Designing a nanobody against a GNAT family N-acetyltransferase

The target is a GNAT family N-acetyltransferase, a type of enzyme that transfers acetyl groups from acetyl-CoA to amines.

Target sequence: MNFSSFPKIKTERLLLRKIEESDAPVILYLRSDETINQFIERPENRKTKTLEQALQFITDINQDFENNKSVTWGIVYNNQPELIGTICFWNFSDNHTIAEVGYGLSPEFQNKGIMTEVLQRIIDFGFNELKLAKIEAFTHTKNENSRKLLEKCGLQFIQDRKDDDNDSNVIYEILN

Starting nanobody: EVQLVESGGGLVQAGGSLRLSCVASGITLRGNALAWYRQPPGNERDWVATIQDDFAVYADSVKGRFTVSRDNAKNTLYLQMNSLEPEDTATYYCWDNKNRIWGQGTLVTVSS

Structure prediction before any mutation:
């Protein structure tokens, strides 16, 4: 990754932007709500249970961006400032040709085609701007909505590969 | 019925002070992340401050002038606004981040 500034991305109705300190209440909600996070297991040192931890998370992702370790977008409607979700590329291969995508969306914005729109645009960005050869996604085997989203966006289930860190996860990928 | 009701807004001259209150009914505010937002006339709603327990965060534009606090016994969120500027003119809303509800708003007008 080599950016002179944070790569803002627009879709038909959405803006993908840098996450800022003003987003901390929404970040706390997205990362602490039991329904949103029912399929996500995090070690205690990566949990976001307090506002202070949400601010630290924002600091950490912005530092990771500056260090070329990840890029994390906040998702908003074009004409509204409030975050409705997040999407990121992270866990880049050593030569930066493979990245993992991660995402989350507030329940009230689900089932409206929003994450499909975002993920399709981010895949295009990953292939055409980041020159990725492959994008991977890890998701809980029981997270049917996430699996359907990934399949709809062209990622294919990799049956013979396991997530060494979490036996409950399955792996999806899409090749450039 | 779950409600957040703001009060304490009004007309004040630049350099003056106001204290806003936000009283909750139907929910308990203890432990929740609670925020103040403001919407200047004709503009988008802007974040002002958030508090959870004793930890508070402020927008740069209000740091040092505004203080957010709460009284769990009264189920009330407060915003102390000092050194008010005309640019602070807005309708002020409280927000309960856990329950995701807005108050009705209270208008603050700062005259020069």
């Amino acid at each position: 990754m080599n950016f002179s500034s944070f790569p803002k991305i627009k879709t038909e109705r959405l803006l993908l932007r840098k996450i800022e300190e003003s987003d901390a209440p929404v970040i706390l909600y997205l990362r602490s709500d039991e329904t949103i996070n029912q399929f996500i297991e995090r070690p205690e040192n990566r949990k976001t249970k307090t506002l202070e931890q949400a601010l630290q998370f924002i600091t950490d992702i912005n530092q990771d961006f500056e260090n070329n370790k990840s890029v994390t977008w906040g998702i908003v409607y074009n004409n509204q400032p409030e975050l409705i979700g997040t999407i990121c590329f992270w866990n880049f291969s050593d030569n930066h040709t493979i990245a993992e995508v991660g995402y989350g969306l507030s329940p009230e914005f689900q089932n409206k085609g929003i994450m499909t729109e975002v993920l399709q645009r981010i895949i295009d960005f990953g292939f055409n701007e980041l020159k990725l050869a492959k994008i991977e996604a890890f998701t809980h085997t029981k997270n049917e909505n996430s699996r359907k989203l990934l399949e709809k966006c062209g990622l294919q289930f990799i049956q013979d590969r396991k997530d060494d860190d979490n036996d409950s996860n399955v792996i999806y990928e899409i090749l450039n | 019925e779950v409600q957040l009701v703001e009060s304490g807004g009004g007309l004040v001259q630049a350099g003056g002070s106001l204290r806003l209150s936000c009283v909750a009914s139907g929910i308990t505010l203890r432990g929740n992340a609670l925020a103040w937002y403001r919407q200047p006339p004709g503009n988008e709603r802007d974040w002002v401050a958030t508090i959870q327990d004793d930890f508070a965060v402020y927008a740069d534009s209000v740091k040092g002038r505004f203080t957010v606090s709460r009284d769990n016994a009264k189920n009330t969120l407060y915003l102390q606004m000092n050194s008010l500027e005309p640019e602070d003119t807005a309708t002020y809303y409280c927000w309960d981040n856990k329950n995701r509800i807005w108050g009705q708003g209270t208008l603050v007008t700062v005259s020069s």

Residues are numbered sequentially along each chain, not by an antibody scheme. The site on the target includes helical residues E21, S22, P25, V26, L28, Y29, L51, E52 and L55, strand residue I84, and loop residues K49, T50, N79 to L83, S106, E108 and F109. All structures and binding changes here come from prediction, and none is measured.

At the start, the binder's framework W47 rests on target S22, while its CDR2 residues T50, Q52, F55 and V57 gather around target L51. In CDR3, N97 meets target P25, and R100 lies against target Y29 and forms a salt bridge with E108. Each step changes the baseline, the best design so far, and is compared with it.

Step 1 is K98R in CDR3, a predicted loss. The lysine has no steady target contact, and with arginine the binder cannot be placed confidently. Both are positively charged, and the contacts do not explain the result. K98 stays.

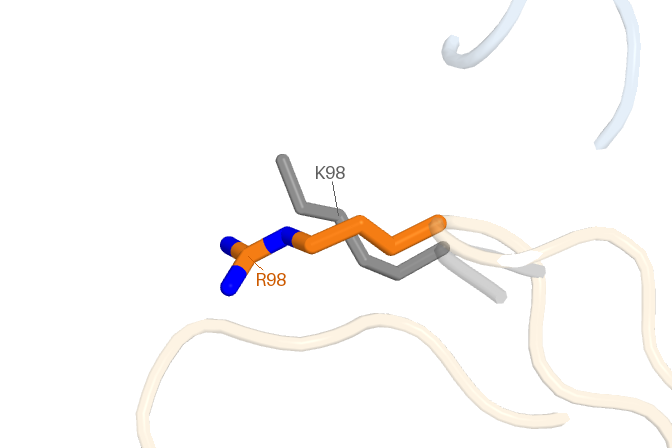
K98R, with no target residue near enough to draw; in the close-ups, old side chains are gray, new ones orange and target residues blue. Only one of the repeated predictions is pictured each time, with dashes for its possible hydrogen bonds; a bond that most other predictions lack is treated as absent in the text.

Step 2, N97V in CDR3, outperforms the baseline in silico. Asparagine touches target P25 and hydrogen-bonds to its backbone. Valine gives up the bond but keeps the packing, and binder W95 now settles on target P25 and V26. Better nonpolar contact on this helix probably outweighs the lost bond. N97V joins the baseline.

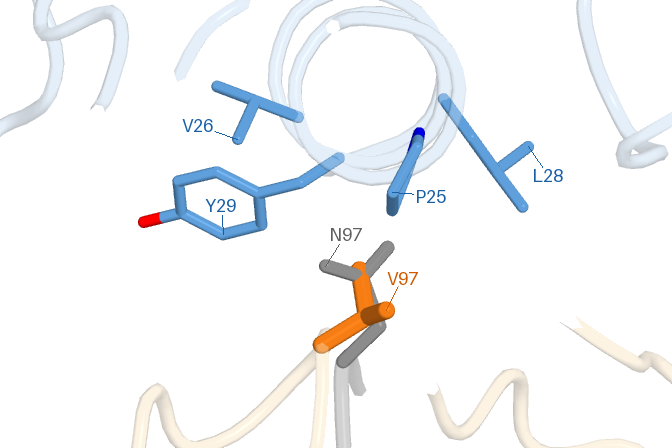
N97V beside target P25, V26, L28 and Y29.

Step 3 makes A33V/F55V and gives a predicted loss. In CDR2, F55 covers target L51, E52 and L55, whereas valine holds no steady contact. In CDR1, position 33 only grazes the target with either side chain. Binder W95 also leaves target P25. Losing the broad aromatic ring is a plausible cause, though the two changes are not separated. Neither is kept.

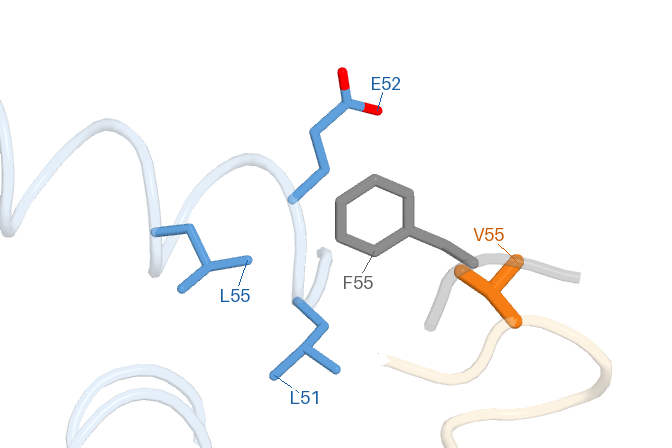
F55V beside target L51, E52 and L55.

Step 4, I51L in CDR2, leaves predicted binding about the same. Either isomer only brushes the target's L51, so reshaping this side chain seems to matter little. The baseline keeps isoleucine.

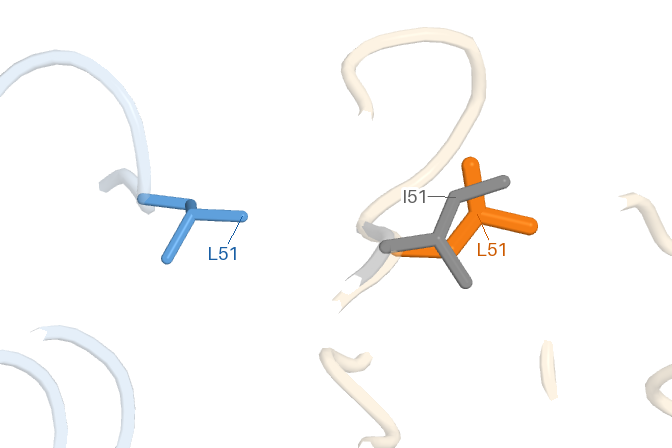
Binder I51L beside the target's own L51.

Step 5 combines F55Y/V97N, and the predicted loss is large. The baseline has F55 on target L51, E52 and L55 and V97 on target P25, but the variant has no reliable pose. Asparagine undoes step 2, and tyrosine may bring its hydroxyl too near the leucines, though neither can be blamed alone. Both are dropped.

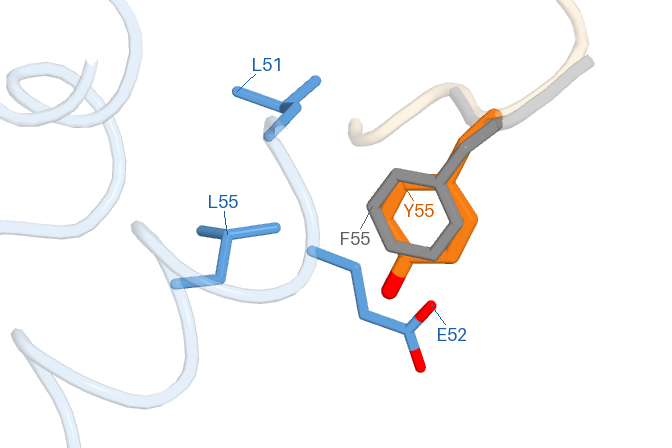
F55Y beside target L51, E52 and L55.

Step 6, R100Y in CDR3, brings a predicted gain. Arginine lies on target Y29 and forms salt bridges with E82 and E108. Tyrosine instead hydrogen-bonds to E82 and packs against E108 and F109. Binder Y37 gains target P81, and V97 gains target V26 and Y29, although W95 loses P25. Exposed salt bridges often contribute little, so a ring with a polar tip may serve better despite the acidic surroundings. R100Y is carried forward.

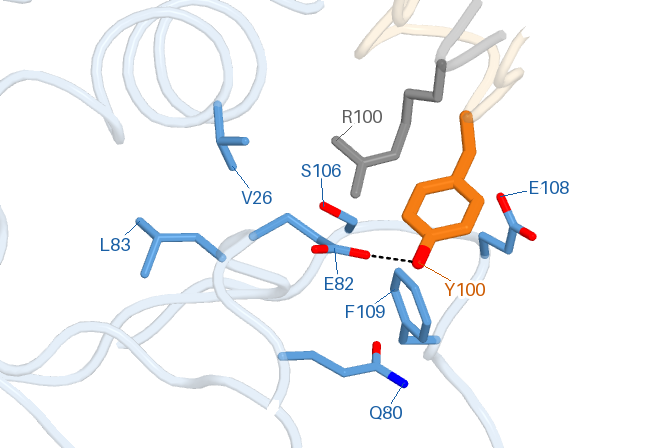
R100Y among target V26, Q80, E82, L83, S106, E108 and F109.

Step 7 pairs K98T/Y100A, which outperforms the baseline in silico. K98 has been lying on target Y29, and threonine makes no steady contact. Alanine gives up the tyrosine's contacts with target E82, E108 and F109 and sits on Y29 instead. The pose shifts, bringing binder W95 onto target P25 and Y29, while Q52 and V57 loosen on the target leucines. Smaller side chains may let CDR3 settle differently against the helix. Both changes enter the baseline.

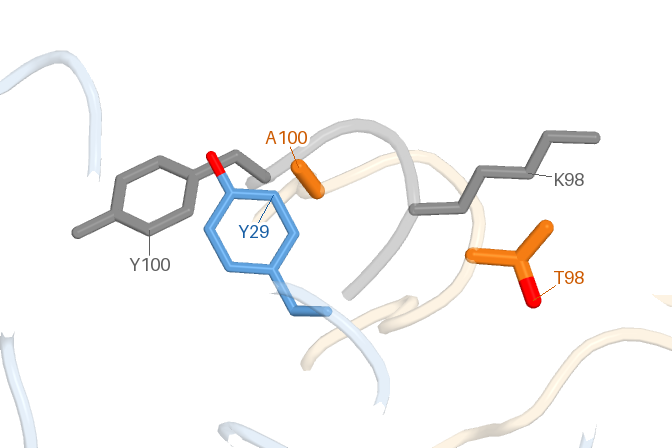
Y100A and K98T near target Y29, with the old binder laid onto the new pose.

Step 8 restores tyrosine with A100Y, at a predicted loss. Like alanine, it touches target Y29, and it adds E108. However, binder W95 loses target Y29 and V97 loses target L28. In this version of the loop, the ring appears to disturb its neighbors' packing. A100 remains.

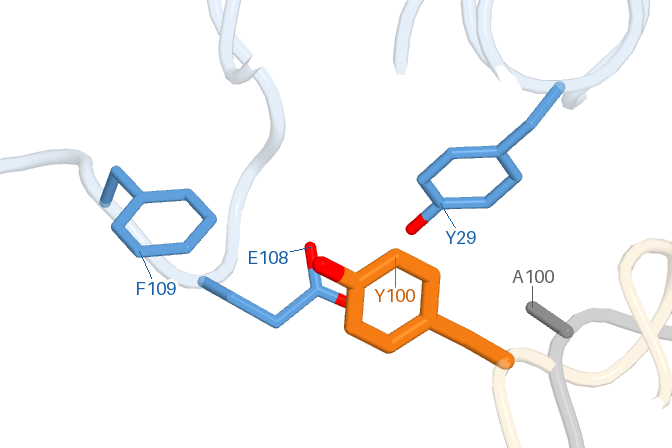
A100Y beside target Y29, E108 and F109.

Step 9, F55S, underperforms by a wide margin in silico. Serine hydrogen-bonds to target E52 but abandons the ring's packing on L51, E52 and L55. With only one change, this is direct support for the idea that the two leucines need a large nonpolar partner. F55 is retained.

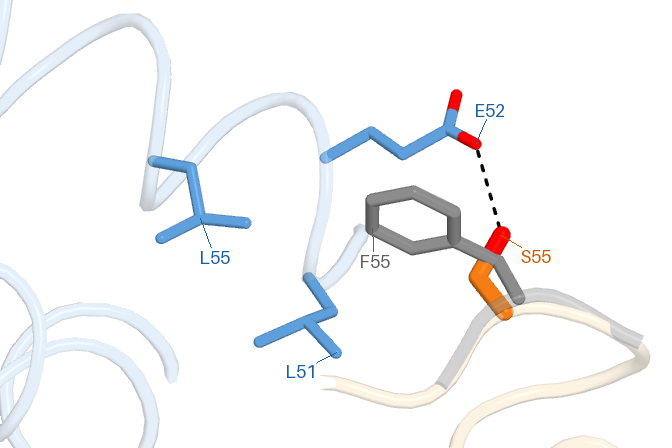
F55S beside target L51, E52 and L55.

Step 10 tries T50L/A100Y and shows a large predicted loss. In CDR2, T50 touches target L51, and leucine reaches P25 as well. Tyrosine again adds target E108 to Y29. Meanwhile, binder W95 loses target Y29, and V97 loses both L28 and Y29. The drop exceeds that of A100Y alone, suggesting that leucine adds a cost. The baseline is unchanged.

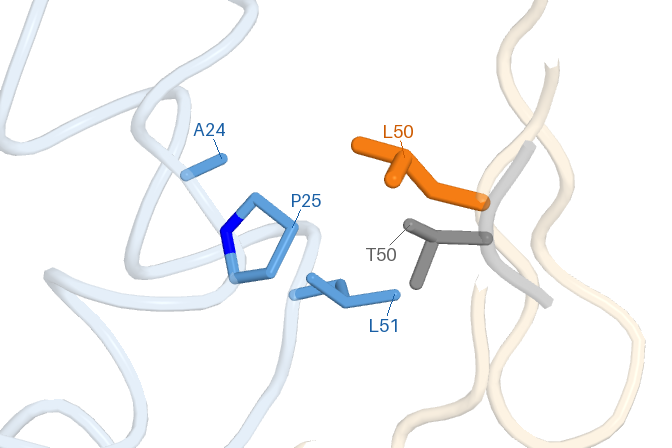
Binder T50L beside target A24, P25 and L51.

Step 11 takes T50L alone, and predicted binding falls sharply. Threonine packs against target L51, while the leucine variant yields no trustworthy pose. The space between target P25 and L51 may be too tight for the longer side chain. The binder keeps T50.

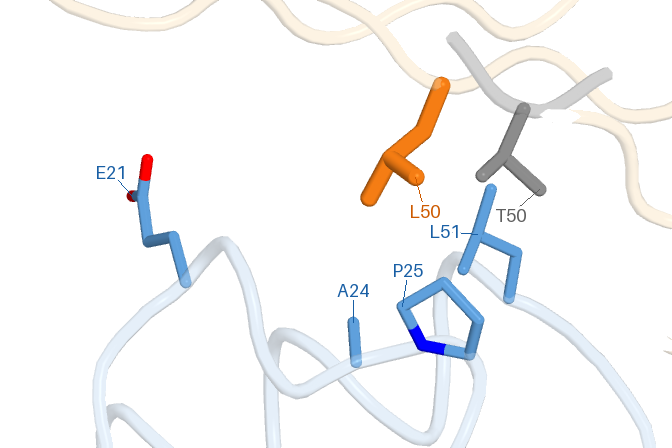
Binder T50L beside target E21, A24, P25 and L51.

Step 12 is V97G, a large predicted loss. Valine sits on target P25, L28 and Y29, whereas glycine merely skims Y29, and binder W95 loses Y29 too. New contacts from binder R45 and W102 to target P81 and E82 do not compensate. Removing the side chain probably leaves a gap that nothing in this loop fills. V97 stays.

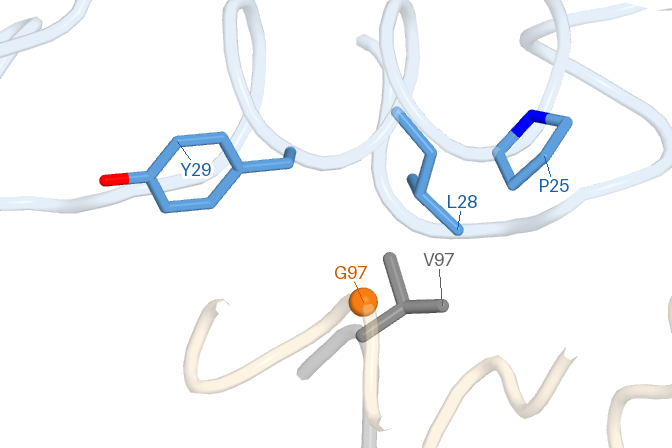
V97G beside target P25, L28 and Y29.

Step 13, I51T/V57A in CDR2, underperforms in silico. Position 51 grazes target L51 before and after. V57 lightly touches target L51 and L55, and alanine retains only the touch on L55. These small differences explain little, although either side chain may help support CDR2. Neither change is adopted.

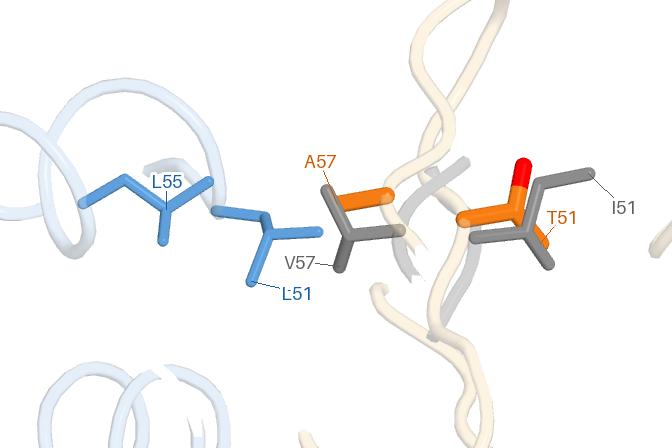
Binder V57A and I51T near target L51 and L55.

Step 14 joins V97G/A100Y, and the result is a predicted gain. Glycine gives up valine's packing on target P25, L28 and Y29, and the pose shifts. Where alanine sat on Y29, tyrosine now packs among target V26, E82, S106, E108 and F109 and hydrogen-bonds to the L83 backbone. Binder A33 gains target P25, W47 gains E21, and Q52 packs against L51 again.

Each change alone is a predicted loss on this same baseline, in steps 8 and 12, so the benefit belongs to the pair. Glycine probably provides the room or flexibility for tyrosine to reach this pocket, and the ring repays the lost valine contacts. Both are carried forward.

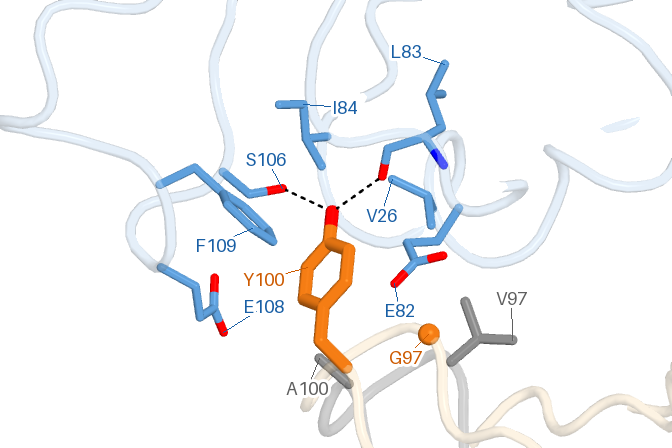
A100Y and V97G with target V26, E82, L83, I84, S106, E108 and F109, the old binder laid onto the new pose.

Step 15, G97V/T98N, falls far below the baseline in silico. Valine packs on target P25, V26 and Y29, where glycine made only glancing contact, and asparagine weakens threonine's contact with Y29. Binder Y100 loses target V26, E82 and its bond to L83. This fits the idea that valine keeps the ring out of the pocket, though T98N may contribute. The baseline stands.

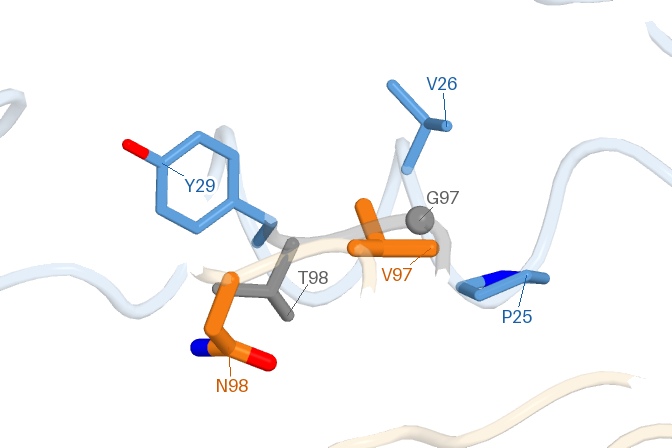
G97V and T98N beside target P25, V26 and Y29.

Step 16 makes T98Y/Y100R, with a large predicted loss. Tyrosine at 98 hardly reaches target Y29, on which threonine packs. Arginine at 100 keeps the bond to the target L83 backbone, touches Y29 and forms a salt bridge with E108, but lacks the ring's broad packing in the pocket. That trade probably hurts, as step 6 suggests, although the two changes are not tested apart. Neither is kept.

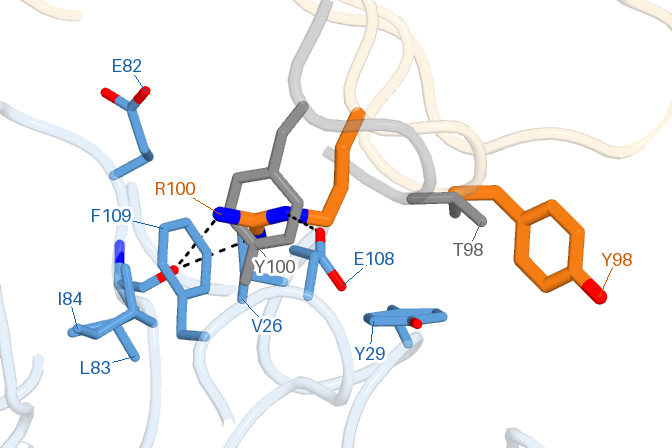
Y100R and T98Y with target V26, Y29, E82, L83, I84, E108 and F109.

The best design is the one from step 14, which differs from the start by N97G/K98T/R100Y. It far outperforms the starting nanobody in silico, and its interface is predicted with confidence.

Final sequence: EVQLVESGGGLVQAGGSLRLSCVASGITLRGNALAWYRQPPGNERDWVATIQDDFAVYADSVKGRFTVSRDNAKNTLYLQMNSLEPEDTATYYCWDGTNYIWGQGTLVTVSS

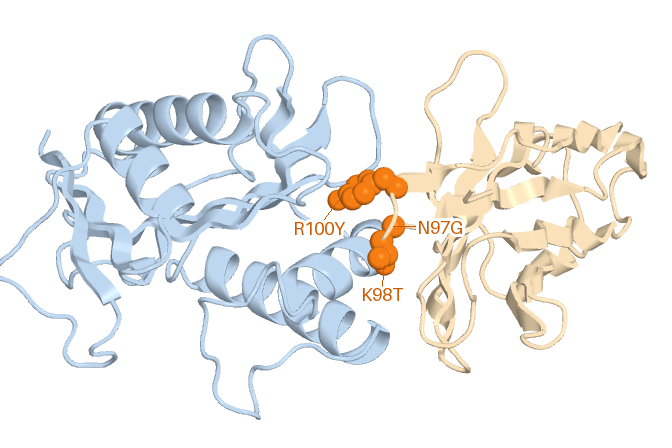
The final complex, with the target pale blue, the binder pale orange and side chains that differ from the start as orange spheres.

The predictions favor a binder with aromatic rings on two patches of this target. Binder F55 covers target L51, E52 and L55, supported by a compact T50, by V57, and by Q52 bonding to the L51 backbone. Binder Y100 fills the pocket formed by target V26, E82, S106, E108 and F109 and bonds to the L83 backbone. Between the patches, binder A33 and W95 cover target P25, and T98 rests on Y29. The framework completes the interface, with W47 on target E21 and S22, and Y37, R45 and W102 around target P81.

The predictions also favor choosing binder positions 97 and 100 together: valine suits alanine at 100, but glycine with tyrosine does best. They argue against glycine at 97 without that ring, a small side chain at 55, leucine at 50, and choosing arginine at 100 simply because the nearby target residues are acidic.